Designing an antibody against ribosomal protein uL18

The target is uL18, a protein of the large ribosomal subunit, here from Fibrobacterota. The site spans several strands, adjoining loops and neighbouring helices, mixing hydrophobic side chains with polar and charged ones.

Target sequence: MTAIAKKRIQSRIARHERVRKSVVGTAECPRLAVRRSLSHMVAQIIDDENNKSLVQLTTTAKEFQAKFGEMTKSEQSKQLGIQIAEVAKSKGIESVVFDRGGYIYHGRVQALAEGAREGGLKF

Our starting binder is an antibody Fv: VH: QVQLVQSGAEVKKPGASVKVSCKGSGYTSTDYVMHWVRQAPGQRLEWIGEIITYKGTTRYNQKFKGRVTLTVDISASTAYMELSSLRSEDTAVYYCARHELFIPGMQIWGQGTLVTVSS VL: DVVMTQSPLSLPVTPGEPASISCRSSQSLLEFDINVNLNWYLQKPGQSPQLLIYGADIQGSGVPDRFSGSGSGTDFTLKISRVEAEDVGVYYCMQSFDDTDTFGQGTKVEIK

The two are predicted to dock like this:
């Protein structure tokens, strides 16, 4: 791992720790958290009160790639947001607190959030 | 309630083919993944392959590639597994199992179909 | 293929006591520091398998709270906080990380 890559990872972790001080999920309003790699996104819905992950979807899933893999990365991120919102609603989750994972609210992170709102999650 | 009901037990000779059906009911969506898993007597579970209903996309365990064909009839809510060139070591209980698209883990399983391959 | 190794292979238990089953993968199942595609199943005597846990630690629908998953990378654990008589059967871990899904050998849980 290069020194630049290590510094970028450490900076994101530090930013995320700062965000986590103010972003805490509950059973009634869980946390929608995101992680991003070069090519893919992960979205999780987390109940921090009970230390439980309630929903987890990724763009790396074979079924996701079968349906959306020909779209751009931003378009795939939006679809991930729509899909996690649909799964959340099926579990009775209507509202979340968004945790941008220490990433800047832009690009794929923004697309995911917009998709989640389009899918019906309130935040 | 979502259910998967499989076709009945089969007895086959070596070299024959078998086609097992798996009919679903109680679904609200036609977008799902159907897996096929087998279990030889006293052995662990063994994954055979999957079919994603969206475009009929298949993924096979390489051990069975060339001998197995997975299909789905969406209008009949029925998935099929055909295994050809049967050998005695193919004697097993064959399960279908599904999950909704994007919710991982095989949530719903059929009752199993015993396929016996003997001379 | 990713090899999944369970221990113990046989686990006699006393009702009301905790139980723990280990599963190790031959390669890391981490993506983005998150375990994906590690599942646990229970096959009760004479029944089809049933999902307990997916994503290493997420409970399946209708699964009692006494079942929990943990672990990361290559080492995973299924715990039963208080074993009940209906928990007997064979427990399997499964990965779907690579091109071929693979199961562990199974852990047979019995009342002693």
């Amino acid at each position: 791992m290069t020194a630049i890559a290590k510094k970028r990872i450490q900076s994101r972790i530090a930013r995320h720790e700062r965000v986590r001080k103010s972003v805490v999920g509950t059973a009634e309003c869980p946390r929608l958290a995101v992680r991003r790699s070069l090519s893919h996104m992960v979205a999780q819905i987390i109940d921090d009160e009970n230390n439980k992950s309630l929903v987890q979807l990724t763009t790396t899933a074979k079924e996701f790639q079968a349906k959306f893999g020909e779209m751009t990365k931003s378009e795939q991120s939006k679809q991930l947001g729509i899909q996690i919102a649909e799964v959340a609603k099926s579990k009775g989750i209507e509202s979340v607190v968004f945790d941008r994972g220490g990433y800047i609210y832009h690009g794929r992170v923004q697309a995911l959030a917009e998709g989640a709102r389009e899918g019906g999650l309130k935040f | 309630q979502v259910q998967l009901v499989q076709s009945g037990a089969e007895v086959k000779k070596p070299g024959a083919s078998v086609k097992v059906s798996c009919k679903g009911s109680g679904y609200t969506s036609t977008d799902y993944v159907m897996h096929w898993v087998r279990q030889a007597p006293g052995q662990r579970l063994e994954w055979i392959g999957e079919i994603i209903t969206y475009k009929g996309t298949t993924r096979y365990n390489q051990k069975f590639k060339g001998r197995v064909t997975l299909t789905v009839d969406i209008s009949a809510s029925t998935a099929y597994m055909e295994l050809s060139s049967l050998r005695s070591e193919d004697t097993a209980v064959y399960y279908c199992a599904r999950h909704e698209l994007f919710i991982p883990g095989m949530q719903i399983w059929g009752q199993g179909t015993l396929v016996t391959v003997s001379s | 293929d990713v090899v999944m190794t369970q221990s113990p292979l046989s686990l006699p238990v006393t009702p009301g006591e905790p139980a723990s089953i280990s599963c190790r993968s031959s390669q890391s199942l981490l993506e983005f520091d998150i375990n994906v595609n590690l599942n646990w199943y229970l096959q009760k005597p004479g029944q089809s398998p049933q999902l307990l846990i997916y994503g290493a630690d997420i409970q399946g629908s209708g699964v009692p709270d006494r079942f929990s998953g943990s672990g990361s990378g290559t080492d995973f654990t299924l715990k039963i906080s208080r074993v009940e008589a209906e928990d007997v059967g064979v427990y399997y871990c499964m990965q779907s990380f690579d091109d071929t899904d693979t199961f562990g050998q199974g852990t047979k849980v019995e009342i002693k």

Binder residues carry H: for the heavy chain or L: for the light chain, and target residues have no prefix. Numbering is sequential along each chain. All structures and effects described here come from computation rather than experiment. Each step modifies the current lead, the best design so far, and is compared with it.

If we change L:phenylalanine 32 to glycine and L:isoleucine 34 to valine, do we lose affinity?

Prediction: Yes, affinity falls sharply. In CDR-L1, L:Phe32 rests against Ser37, His40 and Thr60, and L:Ile34 against Val42. Shrinking both plausibly removes useful packing, but the variant has no reliable pose to inspect. We keep the starting design.

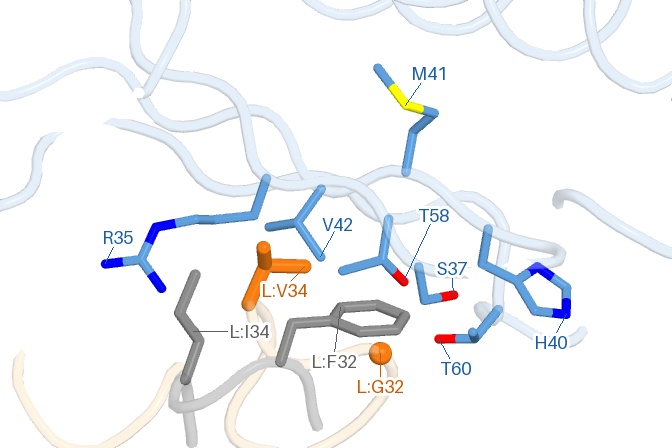
L:Phe32 to glycine and L:Ile34 to valine are overlaid on the earlier pose near Ser37, His40 and Val42, with old side chains gray, new ones orange and target residues blue. Only one of the repeated predictions is pictured each time, with dashes for its possible hydrogen bonds; a bond that most other predictions lack is treated as absent in the text.

Should L:phenylalanine 32 to histidine with L:isoleucine 58 to tryptophan be considered a gain-of-binding variant?

Prediction: No, it loses a great deal of binding. Histidine makes L:32 more polar, while tryptophan adds bulk where L:Ile58, in CDR-L2, meets Ser53. The complex cannot be modelled confidently, and either replacement could be responsible. Neither is kept.

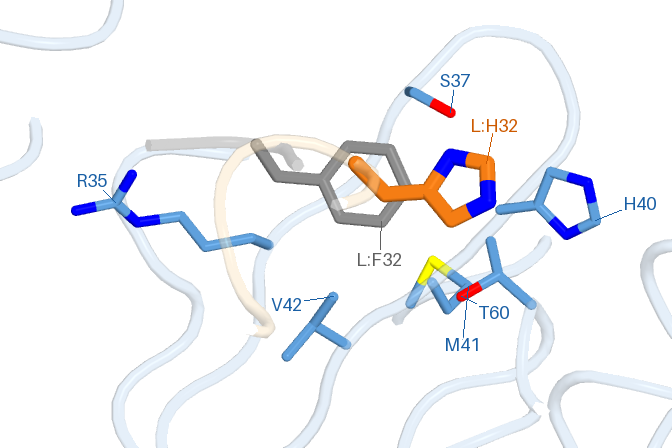
L:Phe32 to histidine is overlaid on the earlier pose near Ser37, His40 and Thr60.

Does changing H:proline 104 to tyrosine and L:phenylalanine 32 to leucine cost us anything in binding?

Prediction: No, it gains binding. In CDR-H3, H:Pro104 only grazes Gln56, whereas tyrosine lies against Leu57 and Ala61, nonpolar partners suited to a ring. L:Leu32 keeps Thr60, trades Ser37 and His40 for Val42, and makes a backbone hydrogen bond with Arg35. Elsewhere, hydrogen bonds form to Glu63 and Lys91, though a salt bridge to Lys52 goes. Either replacement may drive the gain, and both enter the current lead.

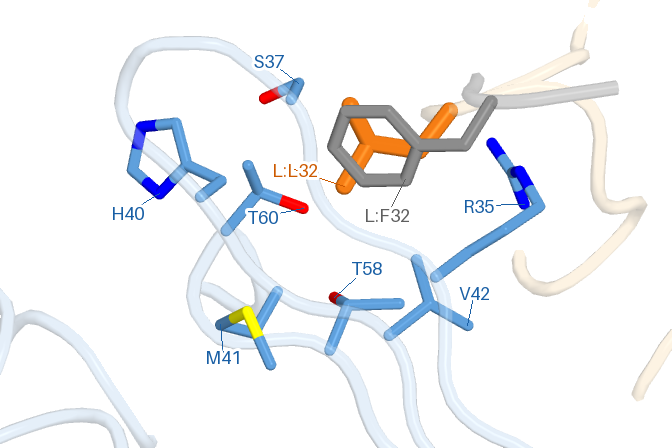
L:Phe32 to leucine is shown with Arg35, Ser37, His40, Val42 and Thr60.

If we change H:arginine 59 to lysine and L:phenylalanine 97 to isoleucine, do we lose affinity?

Prediction: Yes, and by a wide margin. In CDR-H2, H:Lys59 touches Lys62 as the arginine does, but in CDR-L3, L:Ile97 gives up a faint contact with that residue. Hydrogen bonds to Lys62, Glu63 and Lys91 disappear elsewhere, and new salt bridges to Lys52 and Lys62 apparently do not compensate. We discard the pair.

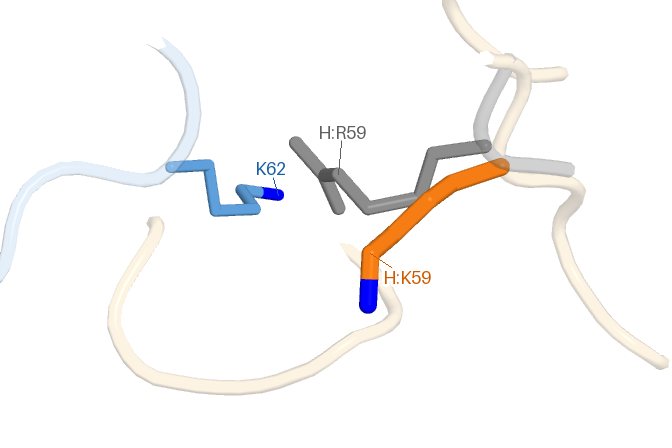
H:Arg59 to lysine is shown beside Lys62.

Should H:isoleucine 52 to glutamine with L:leucine 32 to tyrosine be considered a gain-of-binding variant?

Prediction: No, it binds far more weakly. H:Ile52 in CDR-H2 sits against Ala66, and L:Leu32 against Val42 and Thr60. A polar amide and a bulky ring may fit these small patches poorly, though no dependable pose emerges to confirm it. The current lead stands.

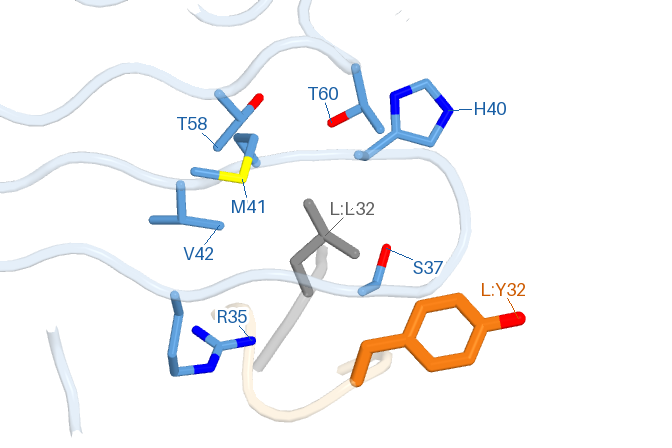
L:Leu32 to tyrosine is overlaid on the earlier pose near Arg35, Val42 and Thr60.

Does changing H:phenylalanine 102 to tyrosine and L:glutamate 31 to histidine cost us anything in binding?

Prediction: Yes, much binding is lost. H:Phe102 in CDR-H3 nestles among Leu57, Glu63, Phe64, Phe68 and Gln83. Tyrosine touches only Gln83 and Val87, suggesting that this largely hydrophobic pocket does not accommodate its hydroxyl. In CDR-L1, L:His31 stays against Thr60 but lacks the glutamate's hydrogen bond. Both losses may matter, and we keep neither replacement.

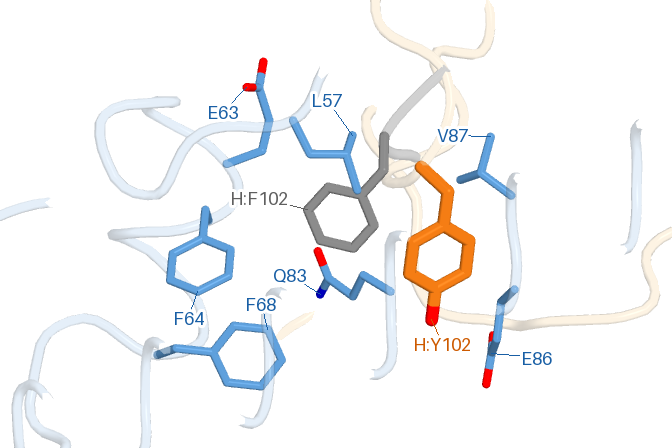
H:Phe102 to tyrosine is shown with Leu57, Phe64, Phe68, Gln83 and Val87.

If we change H:tyrosine 104 to tryptophan and L:isoleucine 58 to glutamine, do we lose affinity?

Prediction: Yes, affinity drops steeply. H:Trp104 leaves Leu57 and Ala61 and merely brushes Ser90, perhaps because it is too large for the tyrosine's place. L:Gln58 exchanges packing against Ser53 and Gln56 for a hydrogen bond to the Ser53 backbone. The salt bridge from L:Asp33 to Arg35 also breaks. The current lead is unchanged.

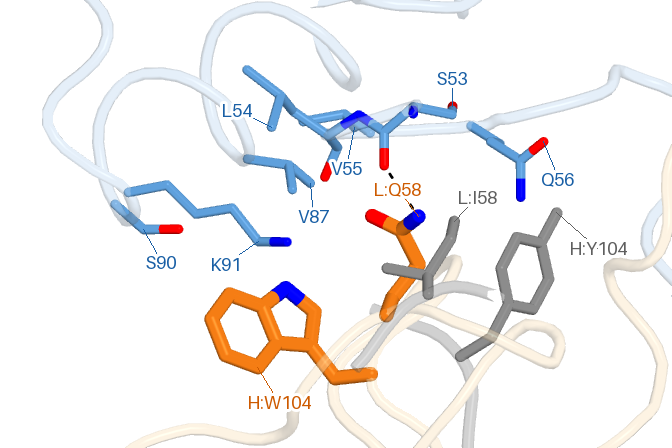
H:Tyr104 to tryptophan and L:Ile58 to glutamine are shown with Ser53, Gln56 and Ser90.

Should H:arginine 59 to glutamate with L:isoleucine 58 to phenylalanine be considered a gain-of-binding variant?

Prediction: No, it loses binding heavily. H:Arg59 lies near the similarly charged Lys62, so reversing its charge looks attractive on paper. Yet the arginine also supplies packing there, and phenylalanine changes the shape presented to Ser53 and Gln56. Without a trustworthy pose, the cause stays open. We drop both.

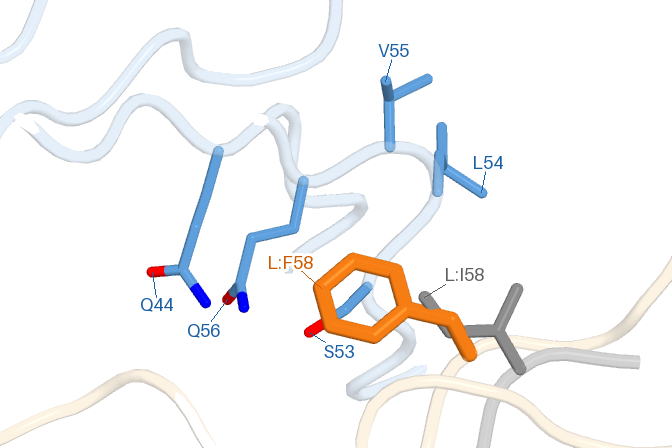
L:Ile58 to phenylalanine is shown with Gln44 and Ser53 through Gln56.

Does changing H:threonine 57 to valine and L:asparagine 35 to tyrosine cost us anything in binding?

Prediction: No, binding improves. In CDR-L1, L:Asn35 scarcely reaches Gln56, while tyrosine spreads across Val42, Gln56, Leu57 and Thr58, its flat ring well suited to covering strands. In CDR-H2, H:Val57 lightly touches Ala66, where threonine has no lasting contact. Some interactions go, including the salt bridge to Arg35, while heavy-chain packing grows at Lys62 and Glu63. The tyrosine seems the likelier contributor, but it is not tested alone. Both are carried forward.

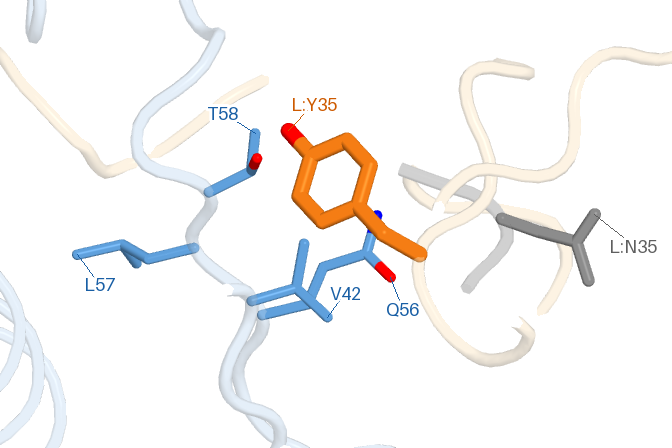
L:Asn35 to tyrosine is shown with Val42, Gln56, Leu57 and Thr58, the old binder overlaid on the new pose.

If we change L:aspartate 57 to leucine and L:isoleucine 58 to methionine, do we lose affinity?

Prediction: Yes, affinity falls. Methionine covers the same stretch as isoleucine, Ser53 through Gln56. Next to it in CDR-L2, leucine touches Ser53 but cannot reproduce the aspartate's hydrogen bond. That missing bond, or methionine's greater flexibility, may explain the decline. We keep the current lead.

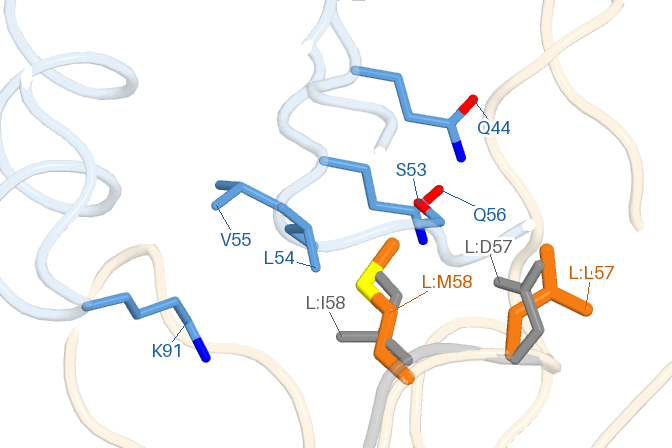
L:Asp57 to leucine and L:Ile58 to methionine are shown along Ser53 through Gln56.

Should L:tyrosine 35 to asparagine with L:aspartate 57 to serine be considered a gain-of-binding variant?

Prediction: No, it loses binding. L:Asn35 offers a backbone hydrogen bond with Gln56 in place of the ring's broad coverage, and the shorter L:Ser57 no longer holds Ser53. Both replacements thin the contact with the strands, which probably accounts for the loss. Neither is retained.

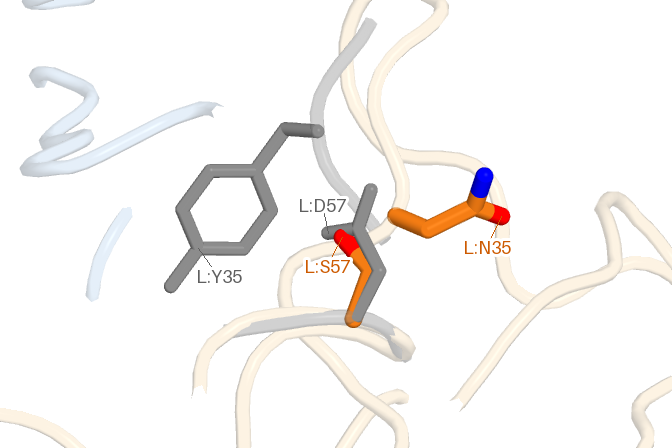
L:Tyr35 to asparagine and L:Asp57 to serine are shown with the old binder overlaid on the new pose.

Does changing H:leucine 101 to arginine and H:phenylalanine 102 to arginine cost us anything in binding?

Prediction: Yes, the cost is large. Both original CDR-H3 residues touch Glu63, which might seem to invite positive charge. However, H:Phe102 also sits against Leu57, Phe64 and Phe68, where burying a charge should be unfavorable. This remains an inference, since the variant finds no convincing pose. We set it aside.

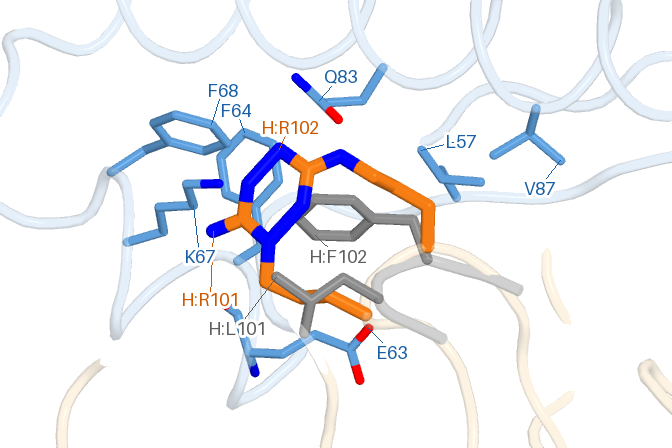
H:Leu101 and H:Phe102, each changed to arginine, are overlaid on the earlier pose near Leu57, Glu63, Phe64 and Phe68.

If we change H:tyrosine 54 to tryptophan and L:tyrosine 35 to asparagine, do we lose affinity?

Prediction: Yes, affinity declines. In CDR-H2, H:Trp54 keeps Ala66 and Lys67 and adds Glu63, although H:Val33 and H:Ile52 lose contact with that glutamate. L:Asn35 again trades broad packing for a backbone hydrogen bond with Gln56. Any benefit from the tryptophan appears outweighed, so the current lead stays.

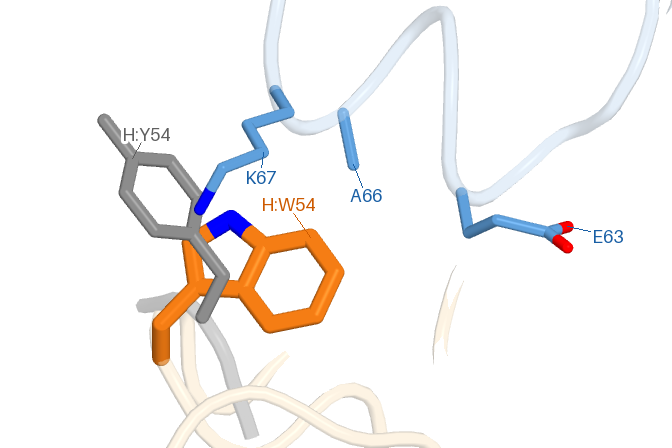
H:Tyr54 to tryptophan is shown with Glu63, Ala66 and Lys67.

Should L:glycine 55 to phenylalanine with L:isoleucine 58 to threonine be considered a gain-of-binding variant?

Prediction: No, binding is much weaker. In CDR-L2, L:Phe55 presses against Gln56, which glycine hardly reaches. But L:Thr58 gives up the packing from Ser53 through Gln56 for a hydrogen bond to the Ser53 backbone, and L:Glu31 loses Val42 and Thr58. As with glutamine at L:58, a polar bond seems a poor substitute for nonpolar coverage, though the new ring may also disturb the loop. We reject the pair.

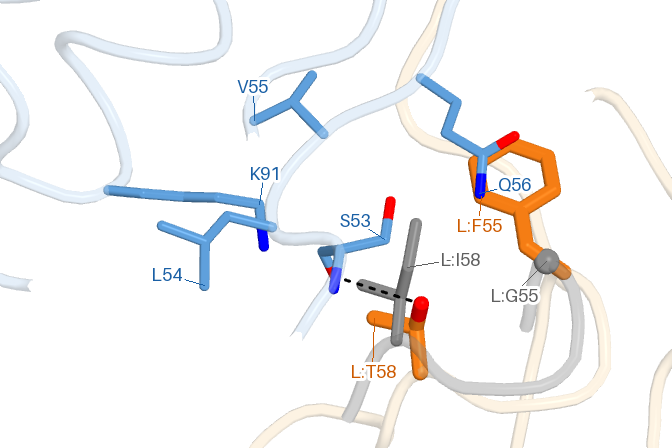
L:Gly55 to phenylalanine and L:Ile58 to threonine are shown with Ser53 through Gln56 and Lys91.

Does changing L:leucine 32 to glycine and L:tyrosine 35 to asparagine cost us anything in binding?

Prediction: Yes, a great deal. L:Leu32 now lies against Arg35, Arg36, Ser37, Met41 and Val42, whereas glycine makes only a backbone hydrogen bond with Ser37. The binder shifts, and L:Asn35 settles by Thr58 and Thr60, hydrogen bonding to the latter. Removing both large side chains probably unseats CDR-L1. The current lead remains.

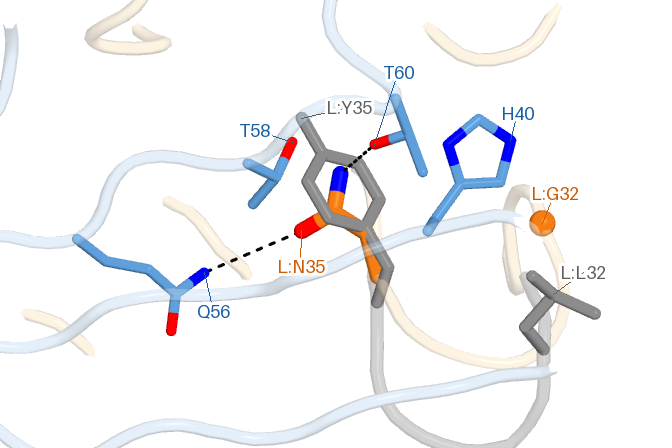
L:Leu32 to glycine and L:Tyr35 to asparagine are shown with His40, Gln56, Thr58 and Thr60, the old binder overlaid on the new pose.

If we change H:isoleucine 103 to aspartate and H:glycine 105 to serine, do we lose affinity?

Prediction: No, we gain it. In CDR-H3, H:Asp103 touches Val87 as isoleucine does, and H:Ser105 hydrogen bonds to Lys91, where glycine has no stable contact. H:Tyr104 gains a hydrogen bond to Glu63, while H:Phe102 and L:Tyr54 lose theirs to Glu63 and Lys91, respectively. The new bonds may be better placed, but this exchange does not clearly explain the gain. Both replacements join the current lead.

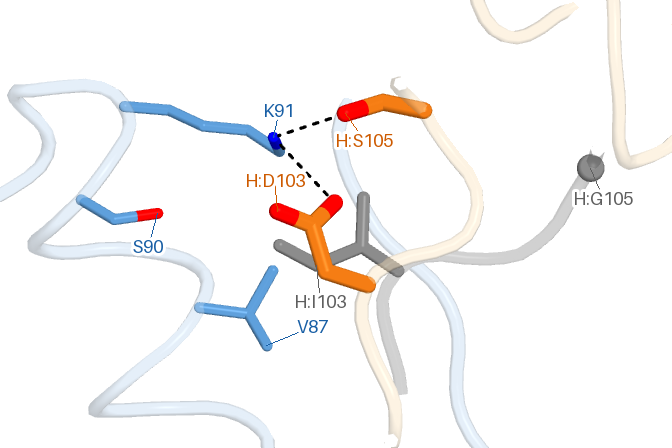
H:Ile103 to aspartate and H:Gly105 to serine are shown with Val87, Ser90 and Lys91.

Should L:aspartate 57 to glutamate with L:isoleucine 58 to phenylalanine be considered a gain-of-binding variant?

Prediction: No, it loses binding. L:Glu57 preserves the hydrogen bond to Ser53, and L:Phe58 adds Gln44 to the isoleucine's contacts, so the local picture does not explain the result. The cost may lie farther away, where L:Glu31 loses its Val42 contact and Thr58 hydrogen bond, and the charge of H:Arg59 approaches Lys62. We keep neither.

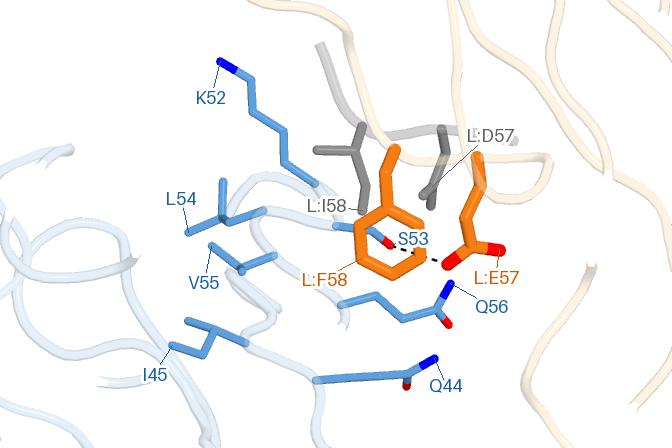
L:Asp57 to glutamate and L:Ile58 to phenylalanine are shown with Gln44 and Ser53 through Gln56.

The best design overall carries H:Val57, H:Asp103, H:Tyr104, H:Ser105, L:Leu32 and L:Tyr35. Its interface is modelled with confidence, and it is predicted to bind far better than the starting antibody.

Final sequence: VH: QVQLVQSGAEVKKPGASVKVSCKGSGYTSTDYVMHWVRQAPGQRLEWIGEIITYKGVTRYNQKFKGRVTLTVDISASTAYMELSSLRSEDTAVYYCARHELFDYSMQIWGQGTLVTVSS VL: DVVMTQSPLSLPVTPGEPASISCRSSQSLLELDIYVNLNWYLQKPGQSPQLLIYGADIQGSGVPDRFSGSGSGTDFTLKISRVEAEDVGVYYCMQSFDDTDTFGQGTKVEIK

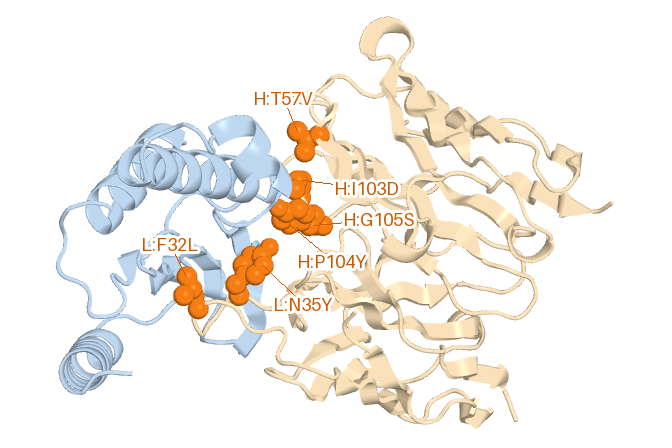
The whole final complex is shown with the target pale blue, the binder pale orange and side chains that differ from the start as orange spheres.

What does this target want from a binder? Because the replacements come in pairs, lessons about single positions are inferences. On the helical side, the predictions favor phenylalanine at H:102, in the pocket lined by Leu57, Phe64 and Phe68, and tyrosine at H:104, which combines packing against Leu57 with a hydrogen bond to Glu63. A small polar residue at H:105 can reach Lys91, and H:103 accepts aspartate.

Along the strands, the predictions favor leucine at L:32 beside Val42, tyrosine at L:35 over Gln56 through Thr58, and isoleucine at L:58 along Ser53 through Gln56. Acidic side chains at L:31 and L:57 add hydrogen bonds, the first to Thr58 and Thr60 and the second to Ser53.

They argue against a hydroxyl or positive charge at H:102, a larger ring at H:104, glycine or aromatic residues at L:32, and a return to asparagine at L:35. Every variant that replaces L:Ile58 also fares worse. Overall, they favor closely fitted hydrophobic side chains bordered by hydrogen bonds, while extra bulk or a tempting charge pair is no guarantee of improvement.